# How a nanobody meets a response regulator: reading an interface residue by residue

The target is a response regulator from Xanthomonadaceae, and the sequence shown may be only one domain of it. Response regulators are bacterial signalling proteins, typically switched by phosphorylation. The binder is a nanobody, a single antibody domain that reaches its target through three loops, CDR1 to CDR3, and sometimes through its framework. Both chains are numbered sequentially from their first residue.

Target sequence: MGLDGKAVRVLLVEDEPTLMMVLEQAIAQVGYDVSKTAEDLPTALACAEEAAFDVAVLDVNLNGVESYPVADRLVELGVPFLFTTGLGANRLPDRFKGTPFLEKPFRLKEIAAALQSLRQELEVH

Starting nanobody: QVQLVESGGGLVQPGGSLRLSCAASGFTFSKYEMNWYRQVPGQGLEWVTSIDVDGTTEYADSVKGRFTVSRDNPKSTVSLQMNSLKPEDTGVYYCMAEAPEILENIHWGQGTQVTVSS

The predicted pose of the binder on its target:
Amino acid sequence: MGLDGKAVRVLLVEDEPTLMMVLEQAIAQVGYDVSKTAEDLPTALACAEEAAFDVAVLDVNLNGVESYPVADRLVELGVPFLFTTGLGANRLPDRFKGTPFLEKPFRLKEIAAALQSLRQELEVH
Amino acid sequence: QVQLVESGGGLVQPGGSLRLSCAASGFTFSKYEMNWYRQVPGQGLEWVTSIDVDGTTEYADSVKGRFTVSRDNPKSTVSLQMNSLKPEDTGVYYCMAEAPEILENIHWGQGTQVTVSS
């Protein structure tokens, strides 16, 4: 049914090292594979071009810079993604207003539900 | 050492019922939110239900009205009553204990197979 029985691969973009580690563990615990990580905008853009992941989890703010160029590229590539934010979704540009998001701090069940939604989008494409 | 041991899985016909149980040891059971997750092969884990330390329950929409979670703190057990079972409820069911404040104190059981088939 899924991707040849292998875990769905996740690009995780997060600038805070402790939260990165926690999210890697949480994502793995709910059955997904964090295959790429990026902690700043240039690295995230480079990762987006490598196509070594199936879905992405993007922090909106990367060291004071928004991740929207990465999101724009993922839309062009047809890669499902969601945003994580500490400040709520009301600051998202109009072009991203329908994009799934998780507001920090979040629980494991919220992470699991969000990733399930992205997995379902993969199966449509 | 921390242990969560699920039991009560099996094969049942559509419309039937099963009761899962999870026995906990090695931690202060009454201080943890208890959860049930399930997994269909080739997919991630799906959250099914939670019961918090104060007994407050929460259910995924797909099981609401059919499943009931309960806990027995003196016996350190959490139970899942599953009624009106459907083929789409088939999967491995995992018990999980989570401390209320942080992702760091998560304990998983080994899982018990539930199969709903004619």
């Amino acid at each position: 049914m899924g991707l040849d029985g292998k875990a769905v691969r996740v690009l995780l973009v997060e600038d805070e090292p402790t939260l990165m580690m926690v999210l890697e563990q949480a994502i793995a615990q709910v059955g997904y594979d964090v295959s790429k990580t990026a902690e700043d905008l240039p690295t995230a853009l480079a990762c987006a071009e490598e196509a070594a992941f199936d879905v992405a989890v993007l922090d909106v703010n990367l060291n004071g810079v928004e991740s929207y160029p990465v999101a724009d590229r993922l839309v062009e590539l047809g890669v499902p993604f969601l945003f994580t934010t500490g400040l709520g979704a009301n600051r998202l540009p109009d072009r991203f207003k329908g994009t799934p998001f998780l507001e920090k701090p979040f629980r494991l069940k919220e992470i699991a539900a969000a990733l399930q939604s992205l997995r379902q989008e993969l199966e449509v494409h | 050492q921390v242990q969560l041991v699920e039991s009560g899985g099996g094969l049942v016909q559509p419309g039937g019922s099963l009761r899962l149980s999870c026995a906990a040891s090695g931690f202060t059971f009454s201080k943890y939110e208890m959860n049930w997750y399930r997994q269909v092969p080739g997919q991630g884990l799906e959250w099914v239900t939670s019961i918090d330390v104060d007994g407050t329950t929460e259910y995924a929409d797909s099981v609401k009205g059919r499943f009931t979670v309960s806990r027995d703190n003196p016996k350190s057990t959490v139970s899942l009553q599953m009624n009106s079972l459907k083929p789409e409820d088939t999967g491995v069911y995992y018990c999980m204990a989570e401390a209320p404040e942080i992702l760091e104190n998560i304990h998983w059981g080994q899982g018990t197979q539930v199969t709903v088939s004619s």

Every structure here, and every ranking of one design against another, comes from a prediction model's view of the interface; none of it is measured. Each variant is compared with the template, the best-ranked design so far.

## The starting pose

The modelled nanobody sits on a patch of the target that is part greasy, part basic. Target residues Val22 and Leu108 offer hydrophobic surface, while Arg107, Lys109 and Arg119 carry positive charge. The binder answers with acids: Glu33 in CDR1 forms salt bridges with Arg107 and Lys109, Glu58 in CDR2 pairs with Lys109, and Glu98 in CDR3 pairs with Arg107. CDR3 also supplies Met96, against Leu108, and Leu103, against Val22, Arg107 and Leu108. The framework takes part too. Tyr37 hydrogen-bonds to the backbone of Lys109, Leu45 lies on Val30, Trp47 on Lys109, and Trp108 on Leu108.

## CDR3 against the greasy and basic patch

The first variant carries the mutation leucine 103 to tyrosine. In the template, Leu103 rests on the target's Val22, Arg107 and Leu108. The variant ranks level with the template, which therefore stays. Tyr103 keeps no steady contact with the target, yet Glu98 and Glu33 both lie against Arg107, and the binder's Asp52 gains a salt bridge to it. These new contacts may offset the lost one.

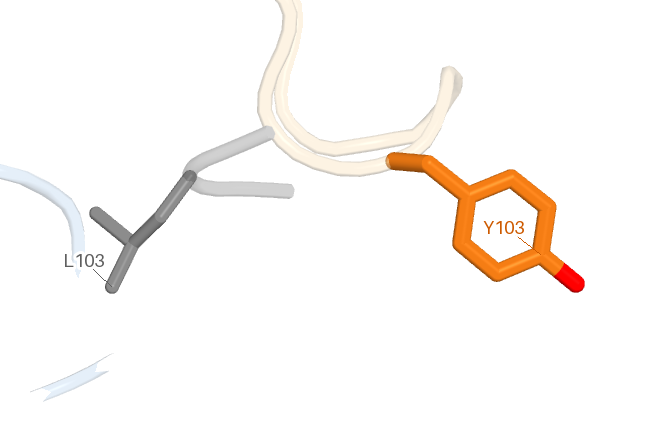
Leucine 103 to tyrosine, with the old side chain gray and the new one orange; target residues are blue wherever they are drawn, but none is close enough here. Here and below, any dashes link polar atoms that lie close in one sampled model; the description keeps to bonds found in a majority of the models.

The same leucine is now shortened: leucine 103 to valine, a side chain that is still hydrophobic but smaller. This variant ranks lower, and the template is kept. The model finds no placement for Val103 that it trusts, so there are no new contacts to read. Valine's smaller size may leave the greasy patch less well filled.

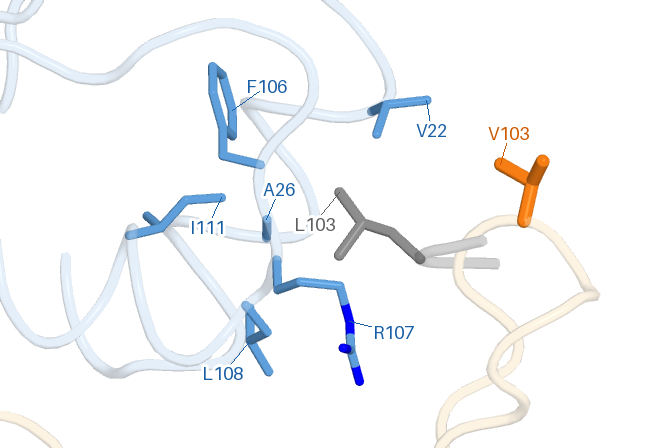
Leucine 103 to valine, near target residues Val22, Ala26, Phe106, Arg107, Leu108 and Ile111.

Next comes glutamate 98 to aspartate, which keeps the negative charge on a shorter side chain. Glu98 holds a salt bridge with the target's Arg107. The modelled interaction gets weaker, and the template does not change. The position of Asp98 is uncertain in the model, but a likely reason is reach: aspartate is one carbon shorter.

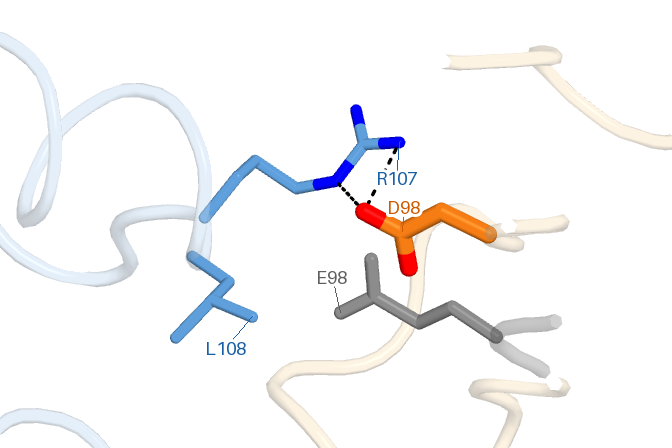
Glutamate 98 to aspartate, near target residues Arg107 and Leu108.

## CDR2 and the far side of CDR3

Two mutations arrive together: valine 53 to threonine in CDR2 and glutamate 104 to leucine in CDR3. Neither old residue has a steady contact with the target. The model predicts a gain, and this variant becomes the template. Thr53 still touches nothing steadily, while Leu104 settles on Val22, Leu23, Ala26 and Leu108. The whole pose shifts, and Leu103 moves off Val22. Replacing a charge with a greasy side chain plausibly suits this hydrophobic surface, but the two mutations are not separated, so neither can take the credit.

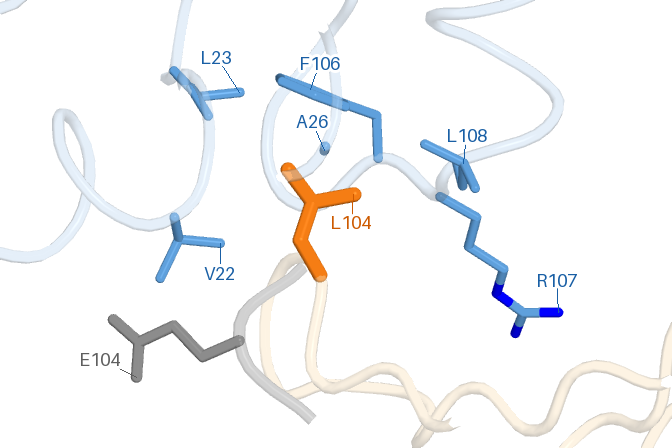
Glutamate 104 to leucine, near target residues Val22, Leu23, Ala26, Phe106, Arg107 and Leu108.

## CDR1 beside the basic residues

Asn35 in CDR1 makes only slight contact with the target's Lys109. The mutation asparagine 35 to tyrosine puts a large aromatic ring in its place. By the model, this variant is far less likely to bind, and the template stands. No reliable pose emerges for Tyr35. Crowding is a reasonable inference, since tyrosine is much bulkier than asparagine.

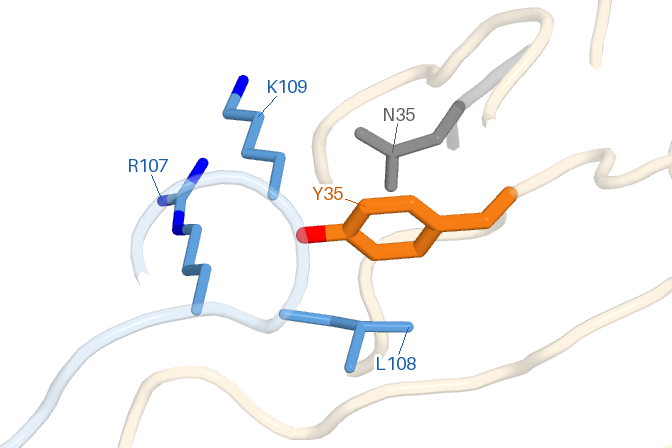
Asparagine 35 to tyrosine, near target residues Arg107, Leu108 and Lys109.

An even larger ring is tried with asparagine 35 to tryptophan, combined with proline 100 to glutamine in CDR3. Asn35 grazes Lys109, and Pro100 grazes Arg107. The variant ranks far lower and is not carried forward. The model is unsure where either new side chain goes. Bulk at position 35 may again be the trouble, though the change at 100 could contribute.

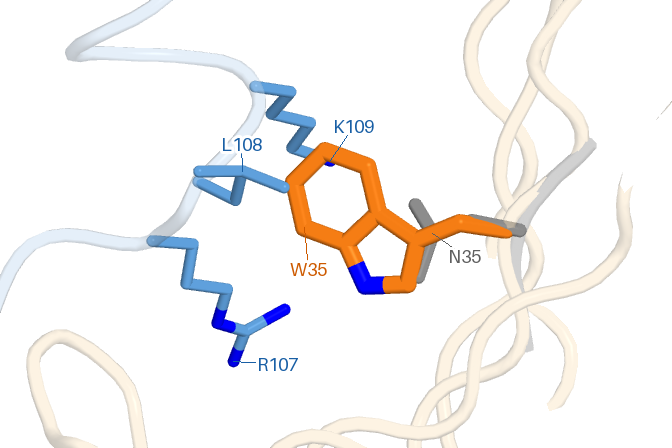
Asparagine 35 to tryptophan, near target residues Arg107, Leu108 and Lys109.

## CDR3 around its hydrophobic contacts

This variant pairs proline 100 to arginine with leucine 104 to alanine. Pro100 has a marginal contact with Arg107, while Leu104 covers Val22, Leu23, Ala26 and Leu108. The outcome is a near tie, so the template remains. Arg100 forms a hydrogen bond to Arg107 through its own backbone, not its charged side chain, and Ala104 touches nothing steadily. The pose moves, returning Leu103 to Val22 and Arg107. That rearrangement may make up for the contacts alanine is too small to keep.

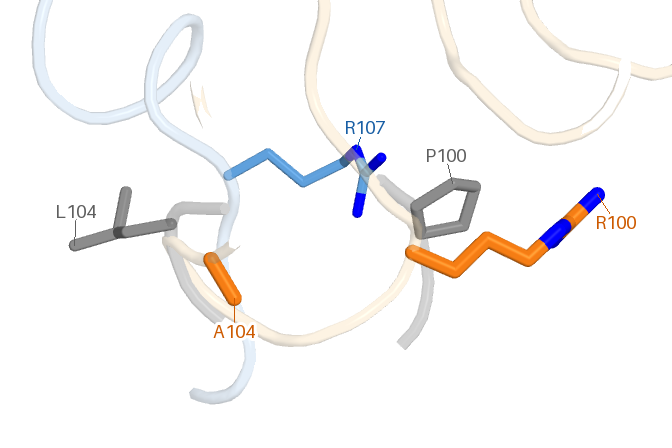
Leucine 104 to alanine and proline 100 to arginine, near target residue Arg107.

Leucine 103 to glycine removes the side chain altogether. In the current template, Leu103 lies on the target's Leu19, Pro105 and Phe106. A predicted loss follows, and the template is retained. Gly103 has only a faint contact with Val22, and the pose shifts so that neighbouring Leu104 leaves Ala26 and Leu108. The simplest inference is that glycine has no side chain with which to cover a greasy surface.

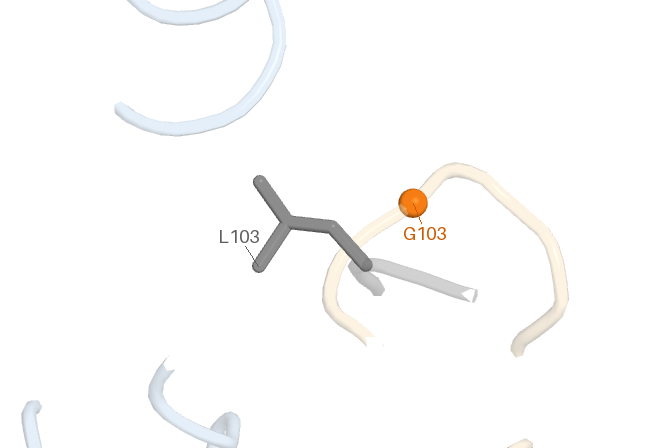
Leucine 103 to glycine, with no target residue close enough to be drawn.

## CDR1 and its acid

Here glutamate 33 to leucine is joined by asparagine 35 to phenylalanine. Glu33 forms salt bridges with Arg107 and Lys109, while Asn35 only brushes Lys109. The modelled interaction becomes much weaker, leaving the template in place. Neither new side chain has a dependable position. Leucine cannot replace the negative charge facing two basic residues, but phenylalanine's bulk may matter as well, and this variant cannot tell the two apart.

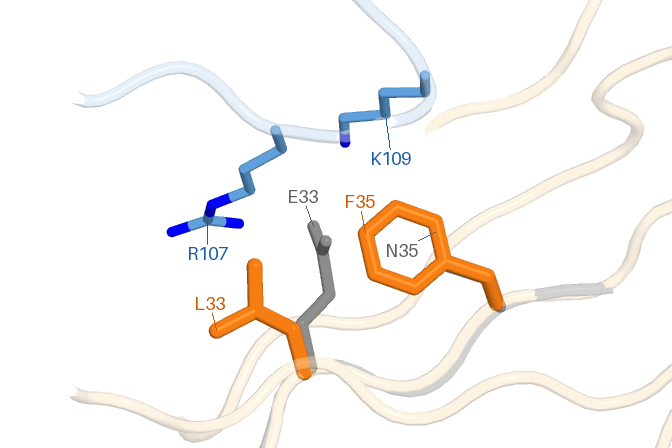
Glutamate 33 to leucine and asparagine 35 to phenylalanine, near target residues Arg107 and Lys109.

## The turn and reach of CDR3

Alanine 99 to glycine is a small mutation at a residue with no steady contact of its own. The variant ranks higher and becomes the template. Gly99 itself barely reaches Arg107; the larger changes are elsewhere. As the pose shifts, Leu103 regains Val22, Ile102 meets Arg107 and Gln43 meets Arg119, while Asp52 gives up its salt bridge with Arg107. Glycine allows a backbone more freedom, which may help the loop to resettle.

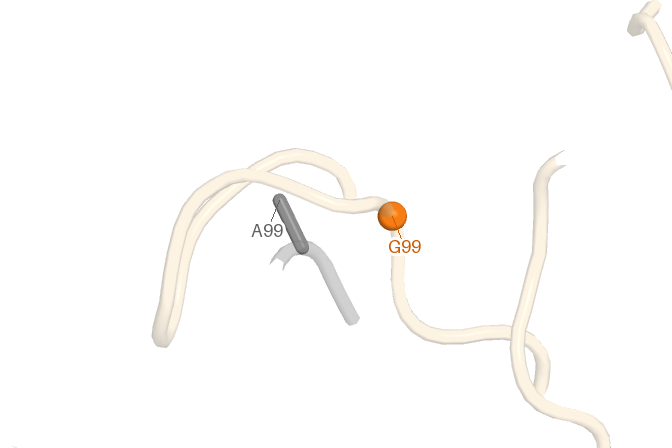
Alanine 99 to glycine, with no target residue close enough to be drawn.

On this new template, leucine 103 to tyrosine is tried again. Leu103 now lies among Val22, Phe106, Arg107, Leu108 and Ile111. This time the variant ranks lower, and the template holds. Tyr103 finds Leu19, Val22, Leu23 and Phe106, and its side chain hydrogen-bonds to the backbone of Phe106. Meanwhile, Glu33 loses its packing on Arg107 and Ile106 its contact with Leu108. The larger ring may disturb these neighbours, so one added hydrogen bond need not mean a better interface.

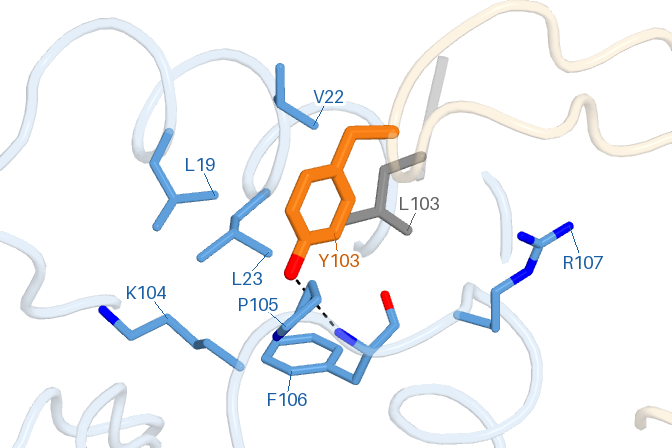
Leucine 103 to tyrosine, near target residues Leu19, Val22, Leu23, Lys104, Pro105, Phe106 and Arg107.

Leucine 103 to methionine is a gentler swap, hydrophobic for hydrophobic, in the same surroundings. It too is a predicted loss, and the template is unchanged. Met103 touches Val22, Leu23 and Phe106 but not Arg107, Leu108 or Ile111. Since methionine is also greasy and of similar size, side-chain shape is the likelier difference.

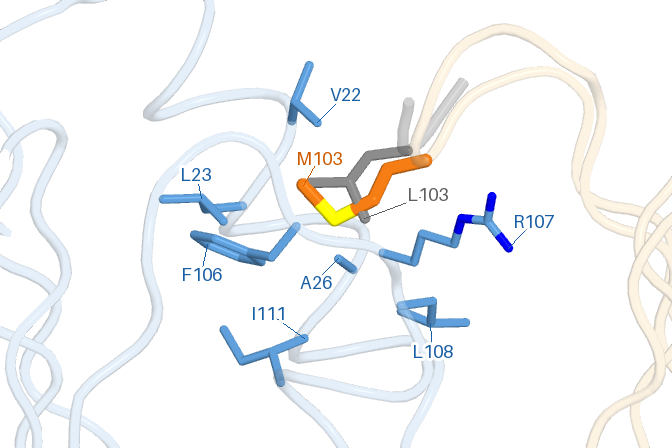
Leucine 103 to methionine, near target residues Val22, Leu23, Ala26, Phe106, Arg107, Leu108 and Ile111.

## CDR2 at the margin

Threonine 57 to alanine trims a CDR2 residue that has no steady contact with the target. The ranking hardly moves, and the template stays as it is. Ala57 is equally idle. Trp108 picks up Gln29, while Glu33 and Ile102 lose contacts with Arg107. A small change away from the interface plausibly has little to alter.

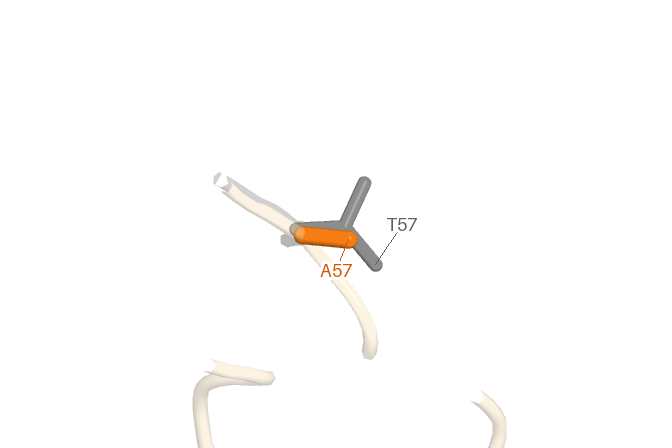
Threonine 57 to alanine, with no target residue close enough to be drawn.

## CDR3 between grease and charge

Leucine 103 to isoleucine rearranges the same atoms into a different shape. The old side chain still lies among Val22, Phe106, Arg107, Leu108 and Ile111. The variant ranks far lower, and the template is kept. Ile103 reaches only Val22 and Ala26, and both Glu33 and Ile102 lose their packing on Arg107. Isoleucine branches close to the backbone, as valine does, which may stop it from filling the space leucine fills.

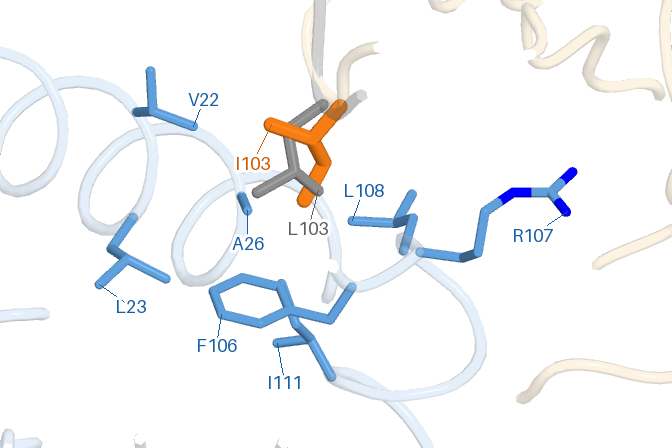
Leucine 103 to isoleucine, near target residues Val22, Leu23, Ala26, Phe106, Arg107, Leu108 and Ile111.

Another variant combines leucine 103 to lysine with isoleucine 106 to tyrosine. Leu103 has the contacts just described, and Ile106 lies on the target's Leu108. The model sees binding as much less likely, so the template does not move. It places neither new side chain with confidence. A positive charge is a poor match for a greasy patch beside Arg107, although the tyrosine may share the blame.

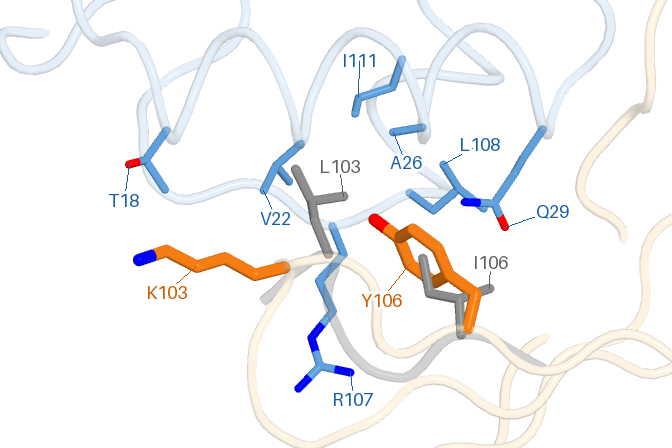
Leucine 103 to lysine and isoleucine 106 to tyrosine, near target residues Thr18, Val22, Ala26, Gln29, Arg107, Leu108 and Ile111.

One position earlier, isoleucine 102 to lysine also introduces a positive charge. Ile102 rests on Arg107. The result is a large predicted gain, and this variant becomes the template. Lys102 extends along Pro105, Phe106 and Arg107, and the pose shifts: Tyr37 gains Leu108 and Leu45 gains Gln29, while Glu33 gives up its salt bridge with Lys109. Lysine's long carbon chain can cover hydrophobic surface, but its charge beside an arginine is no obvious advantage, so the contacts explain the size of this gain only in part.

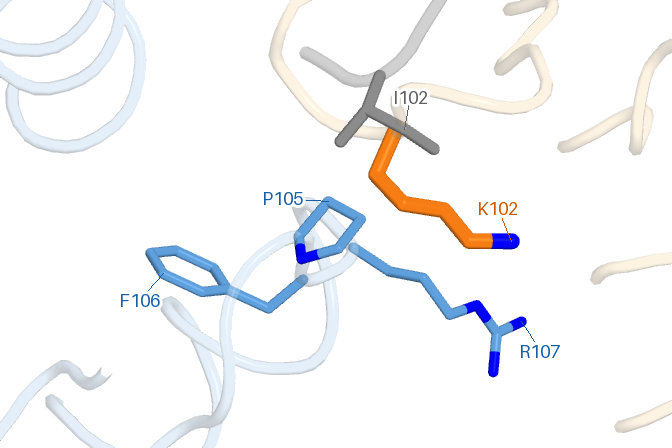
Isoleucine 102 to lysine, near target residues Pro105, Phe106 and Arg107.

With glutamate 98 to valine, the acid gives way to a small greasy side chain. Glu98 lies against Arg107, and its side chain hydrogen-bonds to the backbone of Leu108. The variant ranks far lower, and the template stays. Val98 has no steady contact, the pose shifts, and Tyr37 loses Leu108. Valine offers neither a charge for arginine nor a polar group for a hydrogen bond, which likely explains much of the loss.

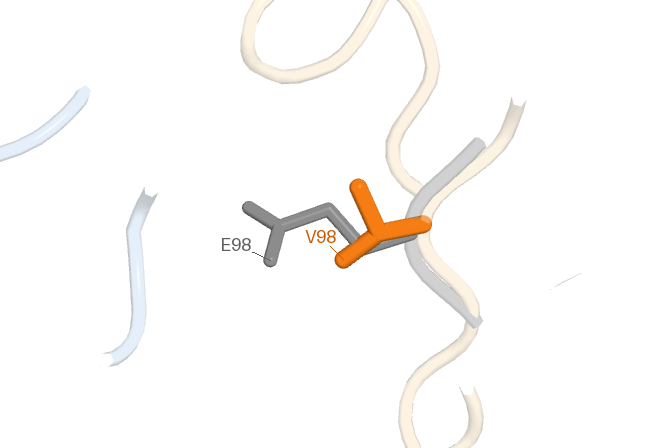
Glutamate 98 to valine, with no target residue close enough to be drawn.

## The best-ranked design

The overall best is the variant that brought in Lys102. It also carries Thr53, Gly99 and Leu104, and it ranks far above the starting design. The model is confident in its interface, though whether it truly binds is unknown.

Best-ranked nanobody: QVQLVESGGGLVQPGGSLRLSCAASGFTFSKYEMNWYRQVPGQGLEWVTSIDTDGTTEYADSVKGRFTVSRDNPKSTVSLQMNSLKPEDTGVYYCMAEGPEKLLNIHWGQGTQVTVSS

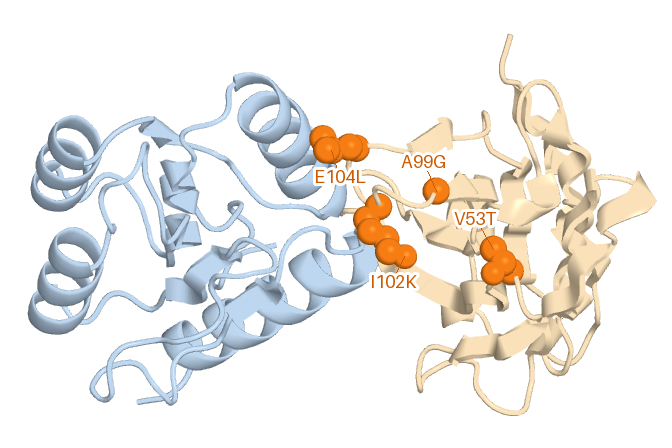
The whole complex, with the target in pale blue, the binder in pale orange, and the side chains that differ from the starting design as orange spheres.

## What this target wants from a binder

The predictions favor a binder that sets acids against the target's basic residues and a well-shaped greasy side chain against its hydrophobic patch. In the best-ranked design, Glu33 pairs with Arg107, Glu58 with Arg107 and Lys109, and Glu98 lies on Arg107 while bonding to the backbone of Leu108. Position 98 has the clearest evidence, since both shortening the acid and removing it rank lower. Glu33 was replaced only alongside a change at 35, and Glu58 was never varied.

Position 103 favors leucine. Valine, glycine, methionine and isoleucine all rank lower; tyrosine ties in the starting design but falls behind later, and lysine fails in company with another mutation. Being hydrophobic is not enough there; shape seems to count. Leucine at 104 also has greasy surface to cover, but its value is less certain: it arrived with Thr53, and alanine there, paired with Arg100, ranks level.

Glycine at 99 and lysine at 102 are each favored as single mutations, even though their contacts do not fully explain why. At 35, the small polar asparagine is favored over bulky aromatics, most clearly over tyrosine, which was tested alone. Position 57 appears tolerant. The things to avoid, then, are large rings at 35, a lost or shortened acid at 98, and casual substitution of Leu103, even by its closest relatives.